An isoleucine in a loop of the target, a YopX protein domain-containing protein from unclassified Caudoviricetes, lies where neighboring strands of a 73-residue minibinder meet the site. All structures and binding effects described here are computed, and none of the binders has been made or assayed.

Target sequence: MNREIRFRAWCNDQKRMFTKVLLGNTSNPDSDDYTAHCIYRDNDWYHSDEHDSVEWLQFTNQTDINNKDIFDQDIVKLTFENAAWDEPVVYHEVVRFHKGMWMAGDKPLYRDEYAPYTVEVIGNIFESAELISDELASSGRFKLVDGE

Starting binder: SLNLDISASELLDELRENKTAAAVSYDENGDIDYVLAVALKEDGSILVYISDSDGDSEIKVFDTEDKLVDFLN

The predicted pose of the binder on its target:
Amino acid sequence: MNREIRFRAWCNDQKRMFTKVLLGNTSNPDSDDYTAHCIYRDNDWYHSDEHDSVEWLQFTNQTDINNKDIFDQDIVKLTFENAAWDEPVVYHEVVRFHKGMWMAGDKPLYRDEYAPYTVEVIGNIFESAELISDELASSGRFKLVDGE
Amino acid sequence: SLNLDISASELLDELRENKTAAAVSYDENGDIDYVLAVALKEDGSILVYISDSDGDSEIKVFDTEDKLVDFLN
């Protein structure tokens, strides 16, 4: 059984998501490239500049209902269906690692026969924040120190 | 207040142009404290998603740009 370790990189300066990346730490201090935070672009590998604002987004090792890989900070559509209901109940939640597990909002992120909902990747917070459900609009999860 | 990688004015310009904007906030050591994602919704409201490195998150909704600027400052 293999746990796959992969990342995406969102570059704030370029407003771009990069999917072919290398994230690691070299043990060779003689190299100018001591930290192996590299992004493949323009047919070459580039070391992430120490001044770059880059968000490294981990693969959750899970796929959605369409077999699309689910990454950290993805926006997922959760669909709850019940034969007693006229229509399904839908939420848009953000994928995050919290309390030792991958979560979609406050719910564990997983798909199995016991999951009460289906999961579909519909975007990510960097490119499609408008998809985040207004039903989660609250100040209840934490308070910013500077946002008093 | 947040120590953003861009000014509130720059964030508003991006929001007006693209309907979404992203920013990061730094702590006093220069490390990223928070990630912000901002969206202009179809009804004119402004959604802000904020998360920290522990995975704690918050959503705020503002009905005007002035209220968003007050929050950012």
């Amino acid at each position: 059984m293999n746990r796959e370790i992969r990342f995406r990189a969102w570059c704030n300066d370029q407003k771009r998501m990069f999917t072919k990346v290398l994230l690691g730490n070299t043990s060779n201090p003689d190299s100018d490239d001591y930290t192996a935070h590299c992004i493949y672009r323009d047919n070459d590998w580039y070391h992430s500049d120490e001044h770059d604002s880059v968000e490294w987004l981990q693969f959750t090792n899970q796929t959605d209902i369409n077999n699309k890989d689910i990454f950290d900070q993805d926006i997922v559509k959760l669909t709850f269906e019940n034969a007693a209901w006229d229509e399904p109940v839908v939420y848009h939640e953000v994928v995050r690692f919290h309390k030792g597990m991958w979560m979609a909002g406050d719910k564990p992120l997983y798909r199995d026969e016991y999951a009460p909902y289906t999961v579909e990747v519909i975007g990510n917070i960097f490119e499609s924040a408008e998809l985040i459900s207004d039903e989660l609009a609250s100040s209840g999860r934490f308070k910013l120190v500077d946002g008093e | 207040s947040l120590n953003l990688d861009i000014s509130a004015s720059e964030l508003l310009d991006e929001l007006r142009e693209n309907k979404t904007a992203a920013a990061v906030s730094y702590d006093e050591n220069g490390d990223i404290d928070y990630v912000l994602a901002v969206a202009l919704k179809e009804d004119g409201s402004i959604l802000v998603y904020i998360s920290d490195s522990d995975g704690d998150s918050e959503i705020k909704v503002f009905d005007t740009e002035d209220k968003l600027v007050d929050f950012l400052n």

That residue, target Ile132, is flanked by binder Leu47, Tyr49 and Ile59, while binder Lys41 hydrogen-bonds to its backbone and to that of target Glu130. Along binder strand 2, Val35 rests on target Phe126, Ala37 on target Ile125, and Ala39 on target Ala129 and Glu130. Each round makes substitutions in the baseline, meaning the best binder so far, and compares the result with it.

Round 1 changes Ser1 to Thr, and the design ranks about the same. Neither residue holds a lasting contact with the target from this terminal loop, so the extra methyl group probably has little to act on. The starting design remains the baseline.

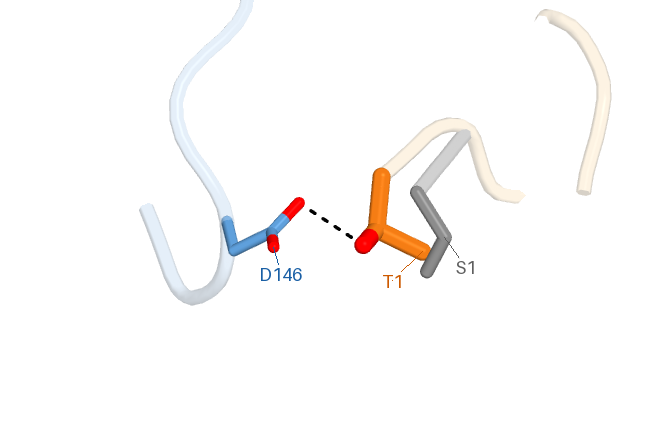
Ser1 to Thr and target Asp146, with the old side chain in gray, the new one in orange and the target in blue. Throughout, dashed lines are the polar contacts of just the one model drawn; the text goes by what most predictions agree on, which may be fewer bonds.

In round 2, Ala37 to Leu is predicted to impair binding and is dropped. The alanine's methyl group, on strand 2, sits against target Ile125. With leucine the binder cannot be placed reliably, so crowding at a close-fitting spot is only a tentative explanation.

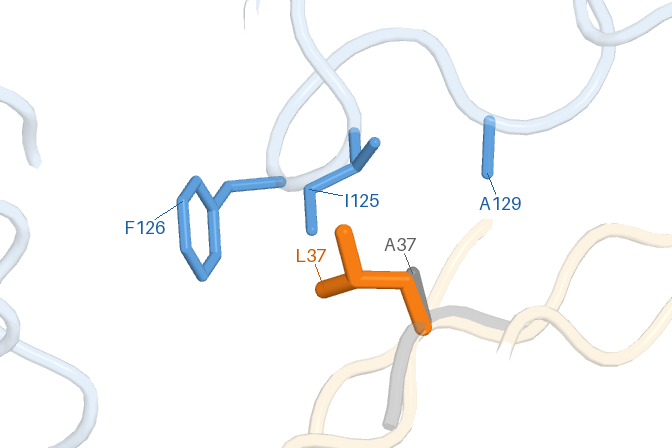
Ala37 to Leu, overlaid on the earlier design's pose, with target Ile125, Phe126 and Ala129.

Round 3 takes Ile32 to Lys, and the design ranks far higher. Isoleucine in this binder loop only grazes target Glu55. Lysine forms a salt bridge with that glutamate and a hydrogen bond to the backbone of target Val54. A long, positively charged donor appears to suit this acidic spot, enough to outweigh a lost hydrogen bond between binder Asp56 and target His98. Lys32 joins the baseline.

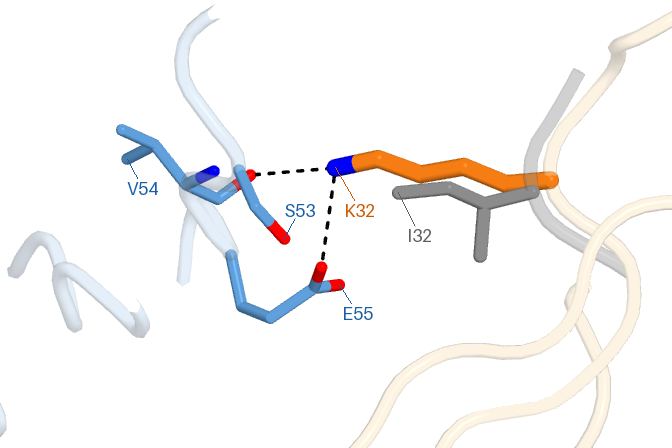
Ile32 to Lys beside target Ser53, Val54 and Glu55.

Lys32 to Pro, in round 4, ranks lower. Proline has neither a charge nor a hydrogen-bond donor, and the bonds to target Val54 and Glu55 give way to a faint touch on the glutamate. That loss likely explains the result, and lysine stays.

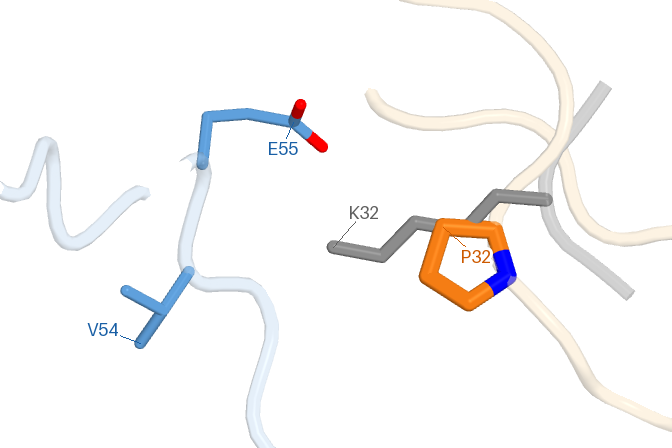
Lys32 to Pro with target Val54 and Glu55.

Round 5 changes Leu47 to Ile, which is predicted to impair binding. From strand 3, leucine reaches target Ile132 and Asp134, whereas isoleucine keeps only Ile132. The two are isomers, so shape is the likely issue: branching nearer the backbone puts less bulk at the tip. Leucine is retained.

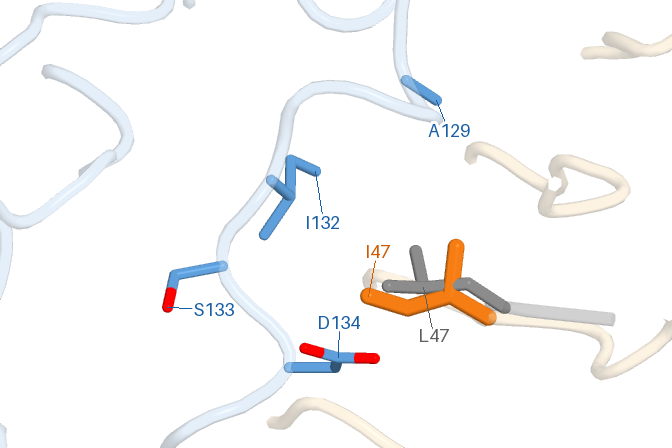
Leu47 to Ile near target Ala129, Ile132, Ser133 and Asp134.

With Gly55 to Tyr in round 6, the design ranks far lower and is set aside. This strand 4 position keeps its backbone hydrogen bond to target Arg96 and adds one to target His98, but binder Asp54 loses its own backbone bond to that histidine. Glycine may permit a local backbone shape that a bulky residue disturbs.

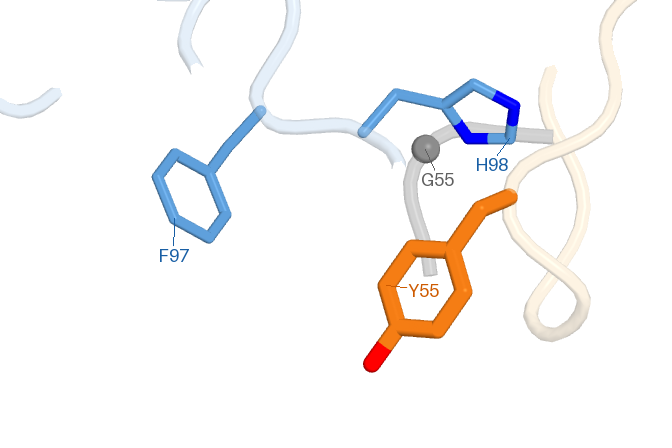
Gly55 to Tyr alongside target Phe97 and His98.

Round 7 combines Val38 to Ile, Asp56 to Glu and Ile59 to Leu, and the set ranks lower. Position 38, on strand 2, still only brushes target Ala129. On strand 4, the longer Glu56 settles against target His98, while Leu59 stays loosely near target Ile132 and Ser133 and trades a light touch on Arg141 for one on Phe142. Binder Lys41 also loses its hydrogen bond to target Ile132. That may contribute, but no single substitution can be blamed, and none is kept.

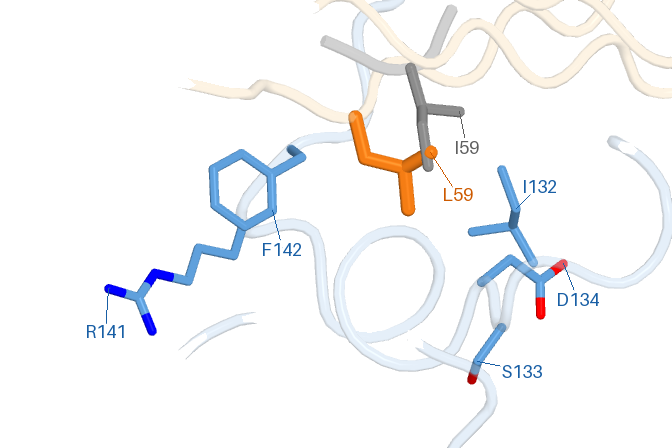
Ile59 to Leu among target Ile132, Ser133, Asp134, Arg141 and Phe142.

In round 8, Lys32 to Arg, Leu40 to Gln and Lys41 to His are together predicted to impair binding greatly. Arginine preserves the salt bridge to target Glu55 but not the bond to Val54. On strand 2, Gln40 gives up a marginal contact with target Glu130, and the shorter His41 fails to reproduce lysine's hydrogen bonds to target Glu130 and Ile132. Losing these links to the target's backbone is a plausible cause, though the effects cannot be separated. The baseline stands.

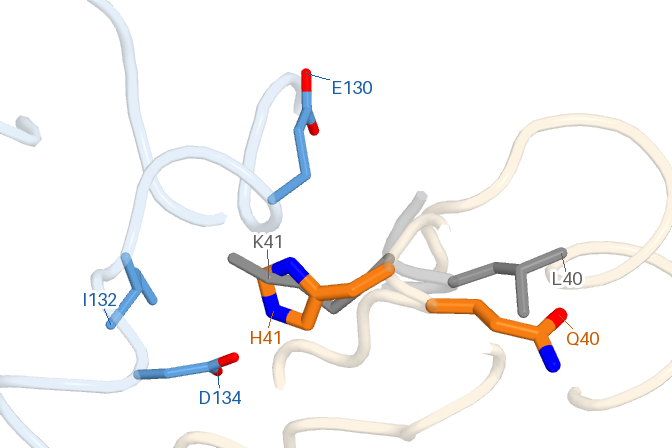
Lys41 to His and Leu40 to Gln with target Glu130, Ile132 and Asp134.

Round 9 takes Val61 to Lys, and the design ranks far lower. Valine, on strand 4, hardly reaches target Asp134; lysine forms a salt bridge with it and lies against target Leu144. Elsewhere, binder Thr20 meets target Ala129, binder Leu47 meets target Ser133 and binder Tyr49 hydrogen-bonds to target Gln73, while binder Ala39 leaves target Glu130. These mostly attractive changes do not explain so large a fall. Valine stays.

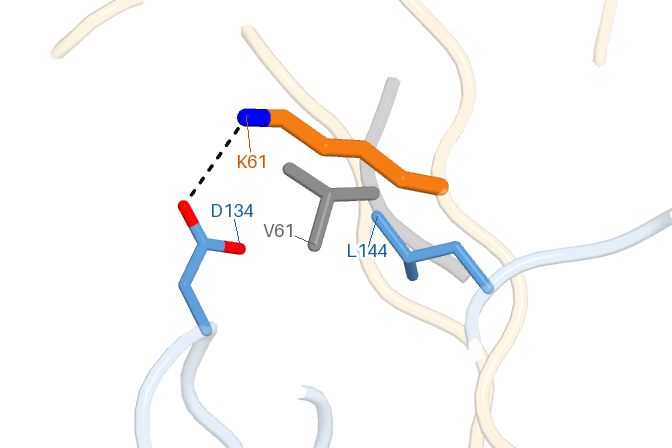
Val61 to Lys with target Asp134 and Leu144.

Leu47 to Tyr, in round 10, is predicted to impair binding severely and is discarded. Tyrosine keeps leucine's contacts with target Ile132 and Asp134, adds Ser133, and hydrogen-bonds to the aspartate. Binder Thr20, Val61 and Lys67 gain contacts with target Ala129, Phe142 and Asp146, respectively, but binder Ala39 again parts from target Glu130. The larger ring may shift how the sheet sits, although the contacts alone leave the penalty unexplained.

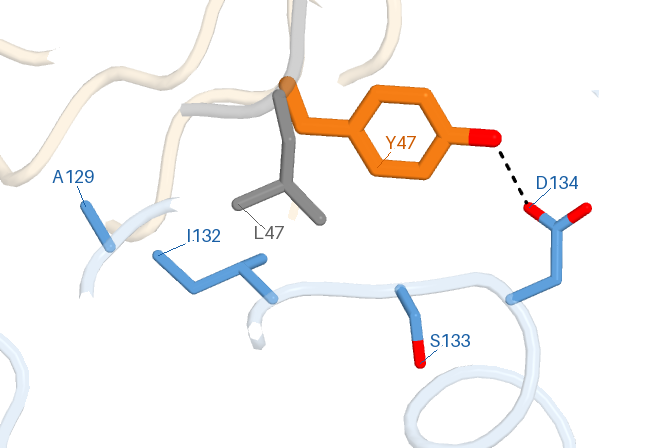
Leu47 to Tyr near target Ala129, Ile132, Ser133 and Asp134.

Round 11 changes Thr20 to Leu and leaves the ranking essentially unchanged. Threonine, on strand 1, skims the target from Ile125 through Glu130, and leucine makes firmer contact with Glu127 and Ala129 in that stretch. However, binder Lys41 loses its hydrogen bonds to the backbone of target Glu130 and Ile132. Gain and loss may cancel, and the substitution is not carried forward.

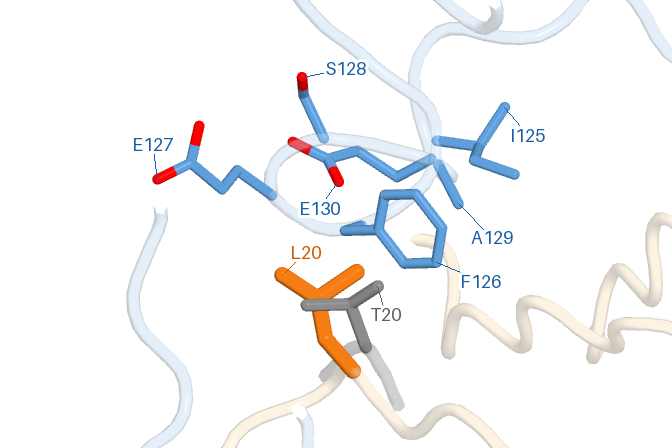
Thr20 to Leu beside the target segment from Ile125 through Glu130.

In round 12, Lys32 to Tyr ranks far lower. The uncharged ring makes only glancing contact with target Glu55, replacing neither the salt bridge nor the hydrogen bond to target Val54. As with isoleucine and proline, the missing ammonium group seems to matter, and the baseline keeps lysine.

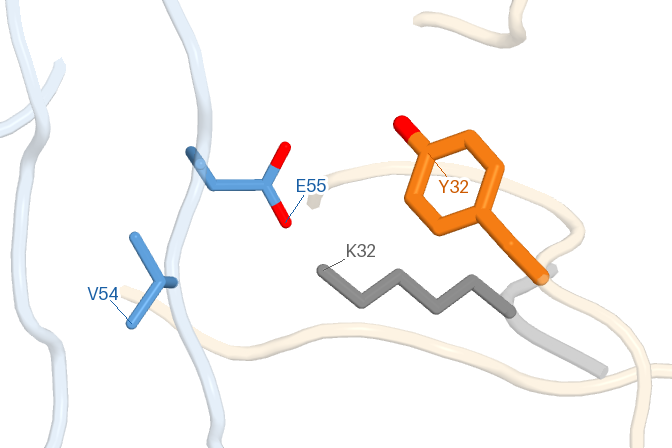
Lys32 to Tyr with target Val54 and Glu55.

Round 13 takes Tyr49 to Ile, which is predicted to impair binding sharply. From strand 3, the tyrosine covers a hydrophobic patch formed by target Val94, Ile125 and Ile132. A shorter, branched side chain may be unable to span it, but the variant yields no trustworthy model of the complex in which to check this. Tyrosine remains.

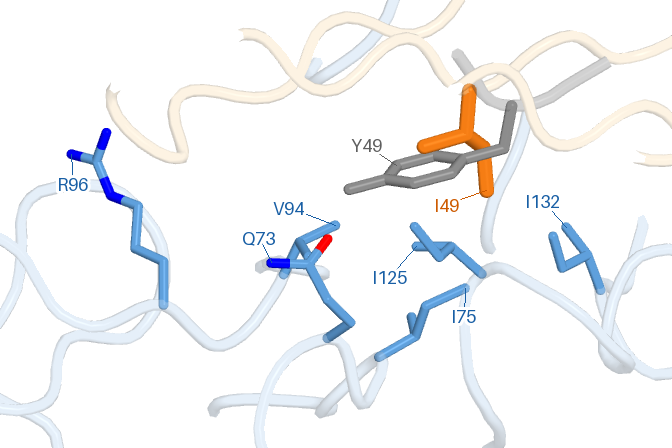
Tyr49 to Ile with target residues including Val94, Ile125 and Ile132.

Ala22 to Ser, in round 14, is predicted to improve binding and enters the baseline. Alanine, on strand 1, leans on target Phe126, whereas serine lightly touches target Trp10, Asn12, Lys15 and Phe126. A small hydroxyl group may suit the polar asparagine and lysine nearby, though such weak contacts do not establish the reason.

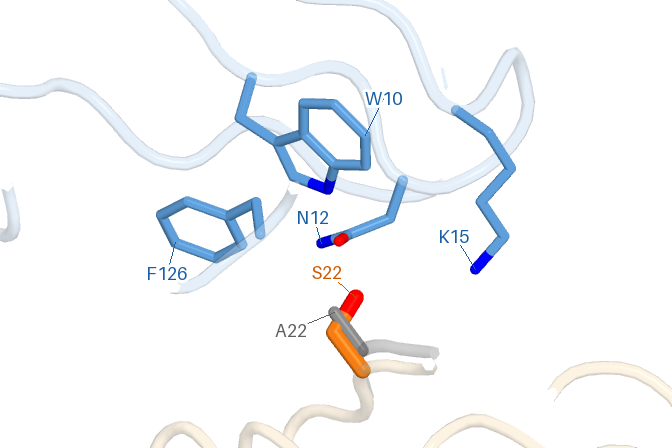
Ala22 to Ser among target Trp10, Asn12, Lys15 and Phe126.

Round 15 changes Val61 to Ile, and the design ranks about level with the baseline, which keeps valine. The added carbon turns a marginal contact with target Asp134 into a closer one, but hydrocarbon against an acidic residue probably earns little.

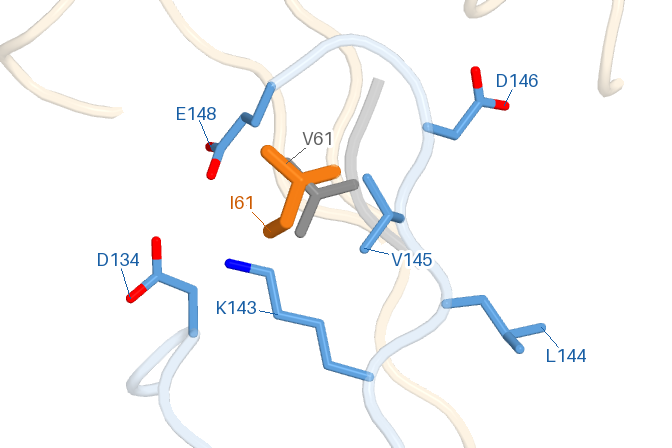
Val61 to Ile with target Asp134, Lys143, Leu144 and their neighbors.

In round 16, Tyr49 to Phe makes no appreciable difference to predicted binding. Phenylalanine covers target Val94, Ile125 and Ile132 just as tyrosine does. Taken with the isoleucine result, this suggests that the aromatic ring does the work and the hydroxyl is dispensable. The baseline retains tyrosine.

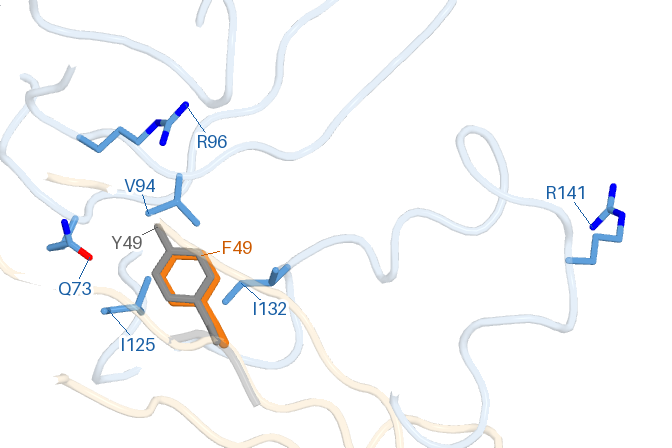
Tyr49 to Phe with target residues including Gln73, Val94, Ile125 and Ile132.

Round 17 takes Glu14 to Met, and the ranking holds about steady. In the baseline, this helix 1 glutamate lies along target Lys15 and forms a salt bridge with it; methionine keeps only the packing. The charge pair seems to add little net benefit, perhaps because water competes for it. Glutamate stays.

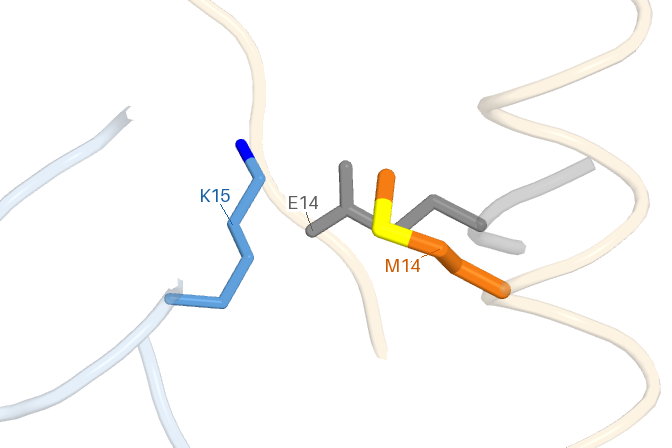
Glu14 to Met beside target Lys15.

Round 18 combines Thr20 to Ile, Val24 to Leu and Tyr26 to Phe, and the design ranks higher, becoming the baseline. All lie on strand 1, where the old side chains only skimmed the target. Ile20 now rests on target Glu127 and Ala129, and Leu24 on target Asn12, Ser53 and Val54. Phe26 meets target His51, where tyrosine had only brushed Ser53. Binder Asp5 also gains hydrogen bonds to target Asn12 and Ser53 and nestles against the serine. A closer fit along the strand probably helps, but the credit belongs to the group.

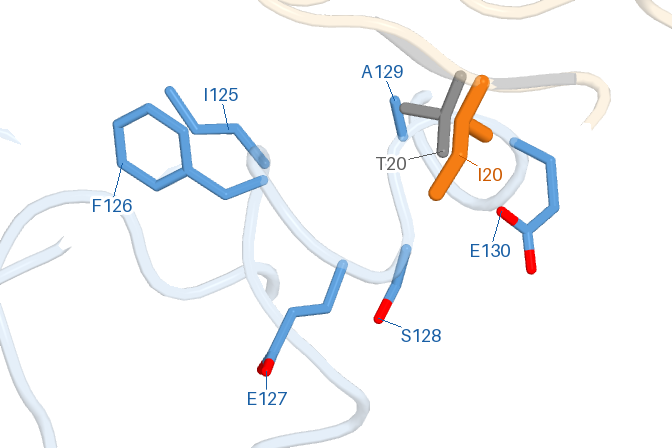
Thr20 to Ile beside the target segment from Ile125 through Glu130.

Leu24 to Ile, in round 19, ranks about the same, so leucine stays. Isoleucine keeps the contacts with target Asn12, Ser53 and Val54 and adds Glu55. Unlike binder position 47, this one appears to accept either branching pattern.

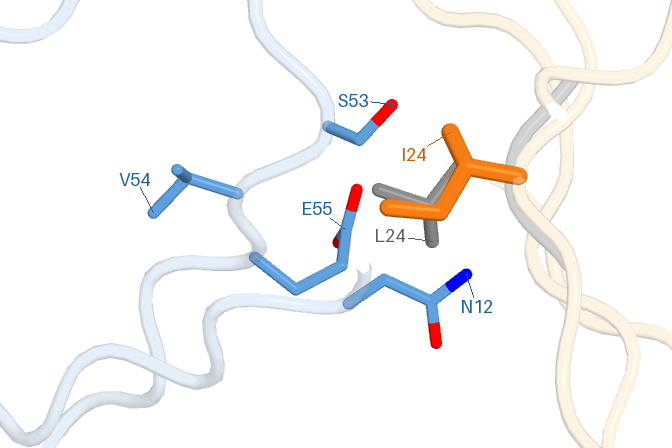
Leu24 to Ile with target Asn12, Ser53, Val54 and Glu55.

The best design overall comes from round 18 and ranks far higher than the start, with a confidently predicted interface. It carries Thr20 to Ile, Ala22 to Ser, Val24 to Leu, Tyr26 to Phe and Ile32 to Lys.

Final binder: SLNLDISASELLDELRENKIASALSFDENGDKDYVLAVALKEDGSILVYISDSDGDSEIKVFDTEDKLVDFLN

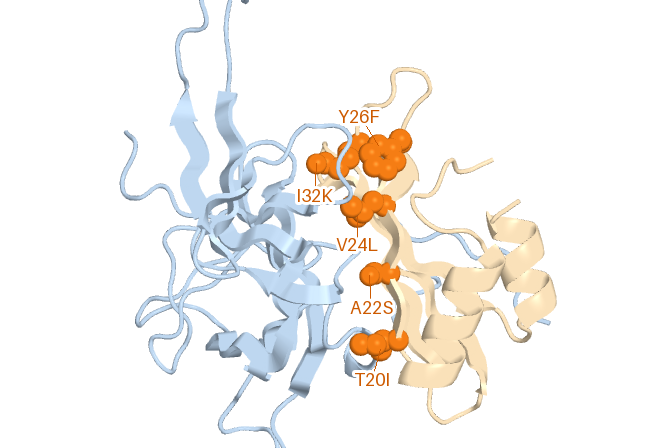
The final complex, with the target in pale blue, the binder in pale orange and side chains that differ from the start as orange spheres.

In this complex, binder Ser22 hydrogen-bonds to target Asn12 and Lys15. Binder Lys32 still bonds to the backbone of target Val54, although its salt bridge with Glu55 no longer appears.

The predictions therefore favor a closely fitted hydrophobic center: an aromatic ring at binder position 49 over target Val94, Ile125 and Ile132, leucine at binder position 47, and a small alanine at 37. Around it, they favor binder Lys32 near target Val54 and Glu55, a small polar serine at binder position 22, and glycine at 55. Grouped substitutions give less direct support to binder Lys41 as a donor to the target's backbone, and to hydrophobic side chains at binder positions 20, 24 and 26.

Binder positions 1 and 14 tolerate the changes tried, and 61 accepts valine or isoleucine. The predictions argue against added bulk at 37, 47 or 55, isoleucine at 47 or 49, an uncharged residue at 32, and lysine at 61, even where such a substitution brings new contacts.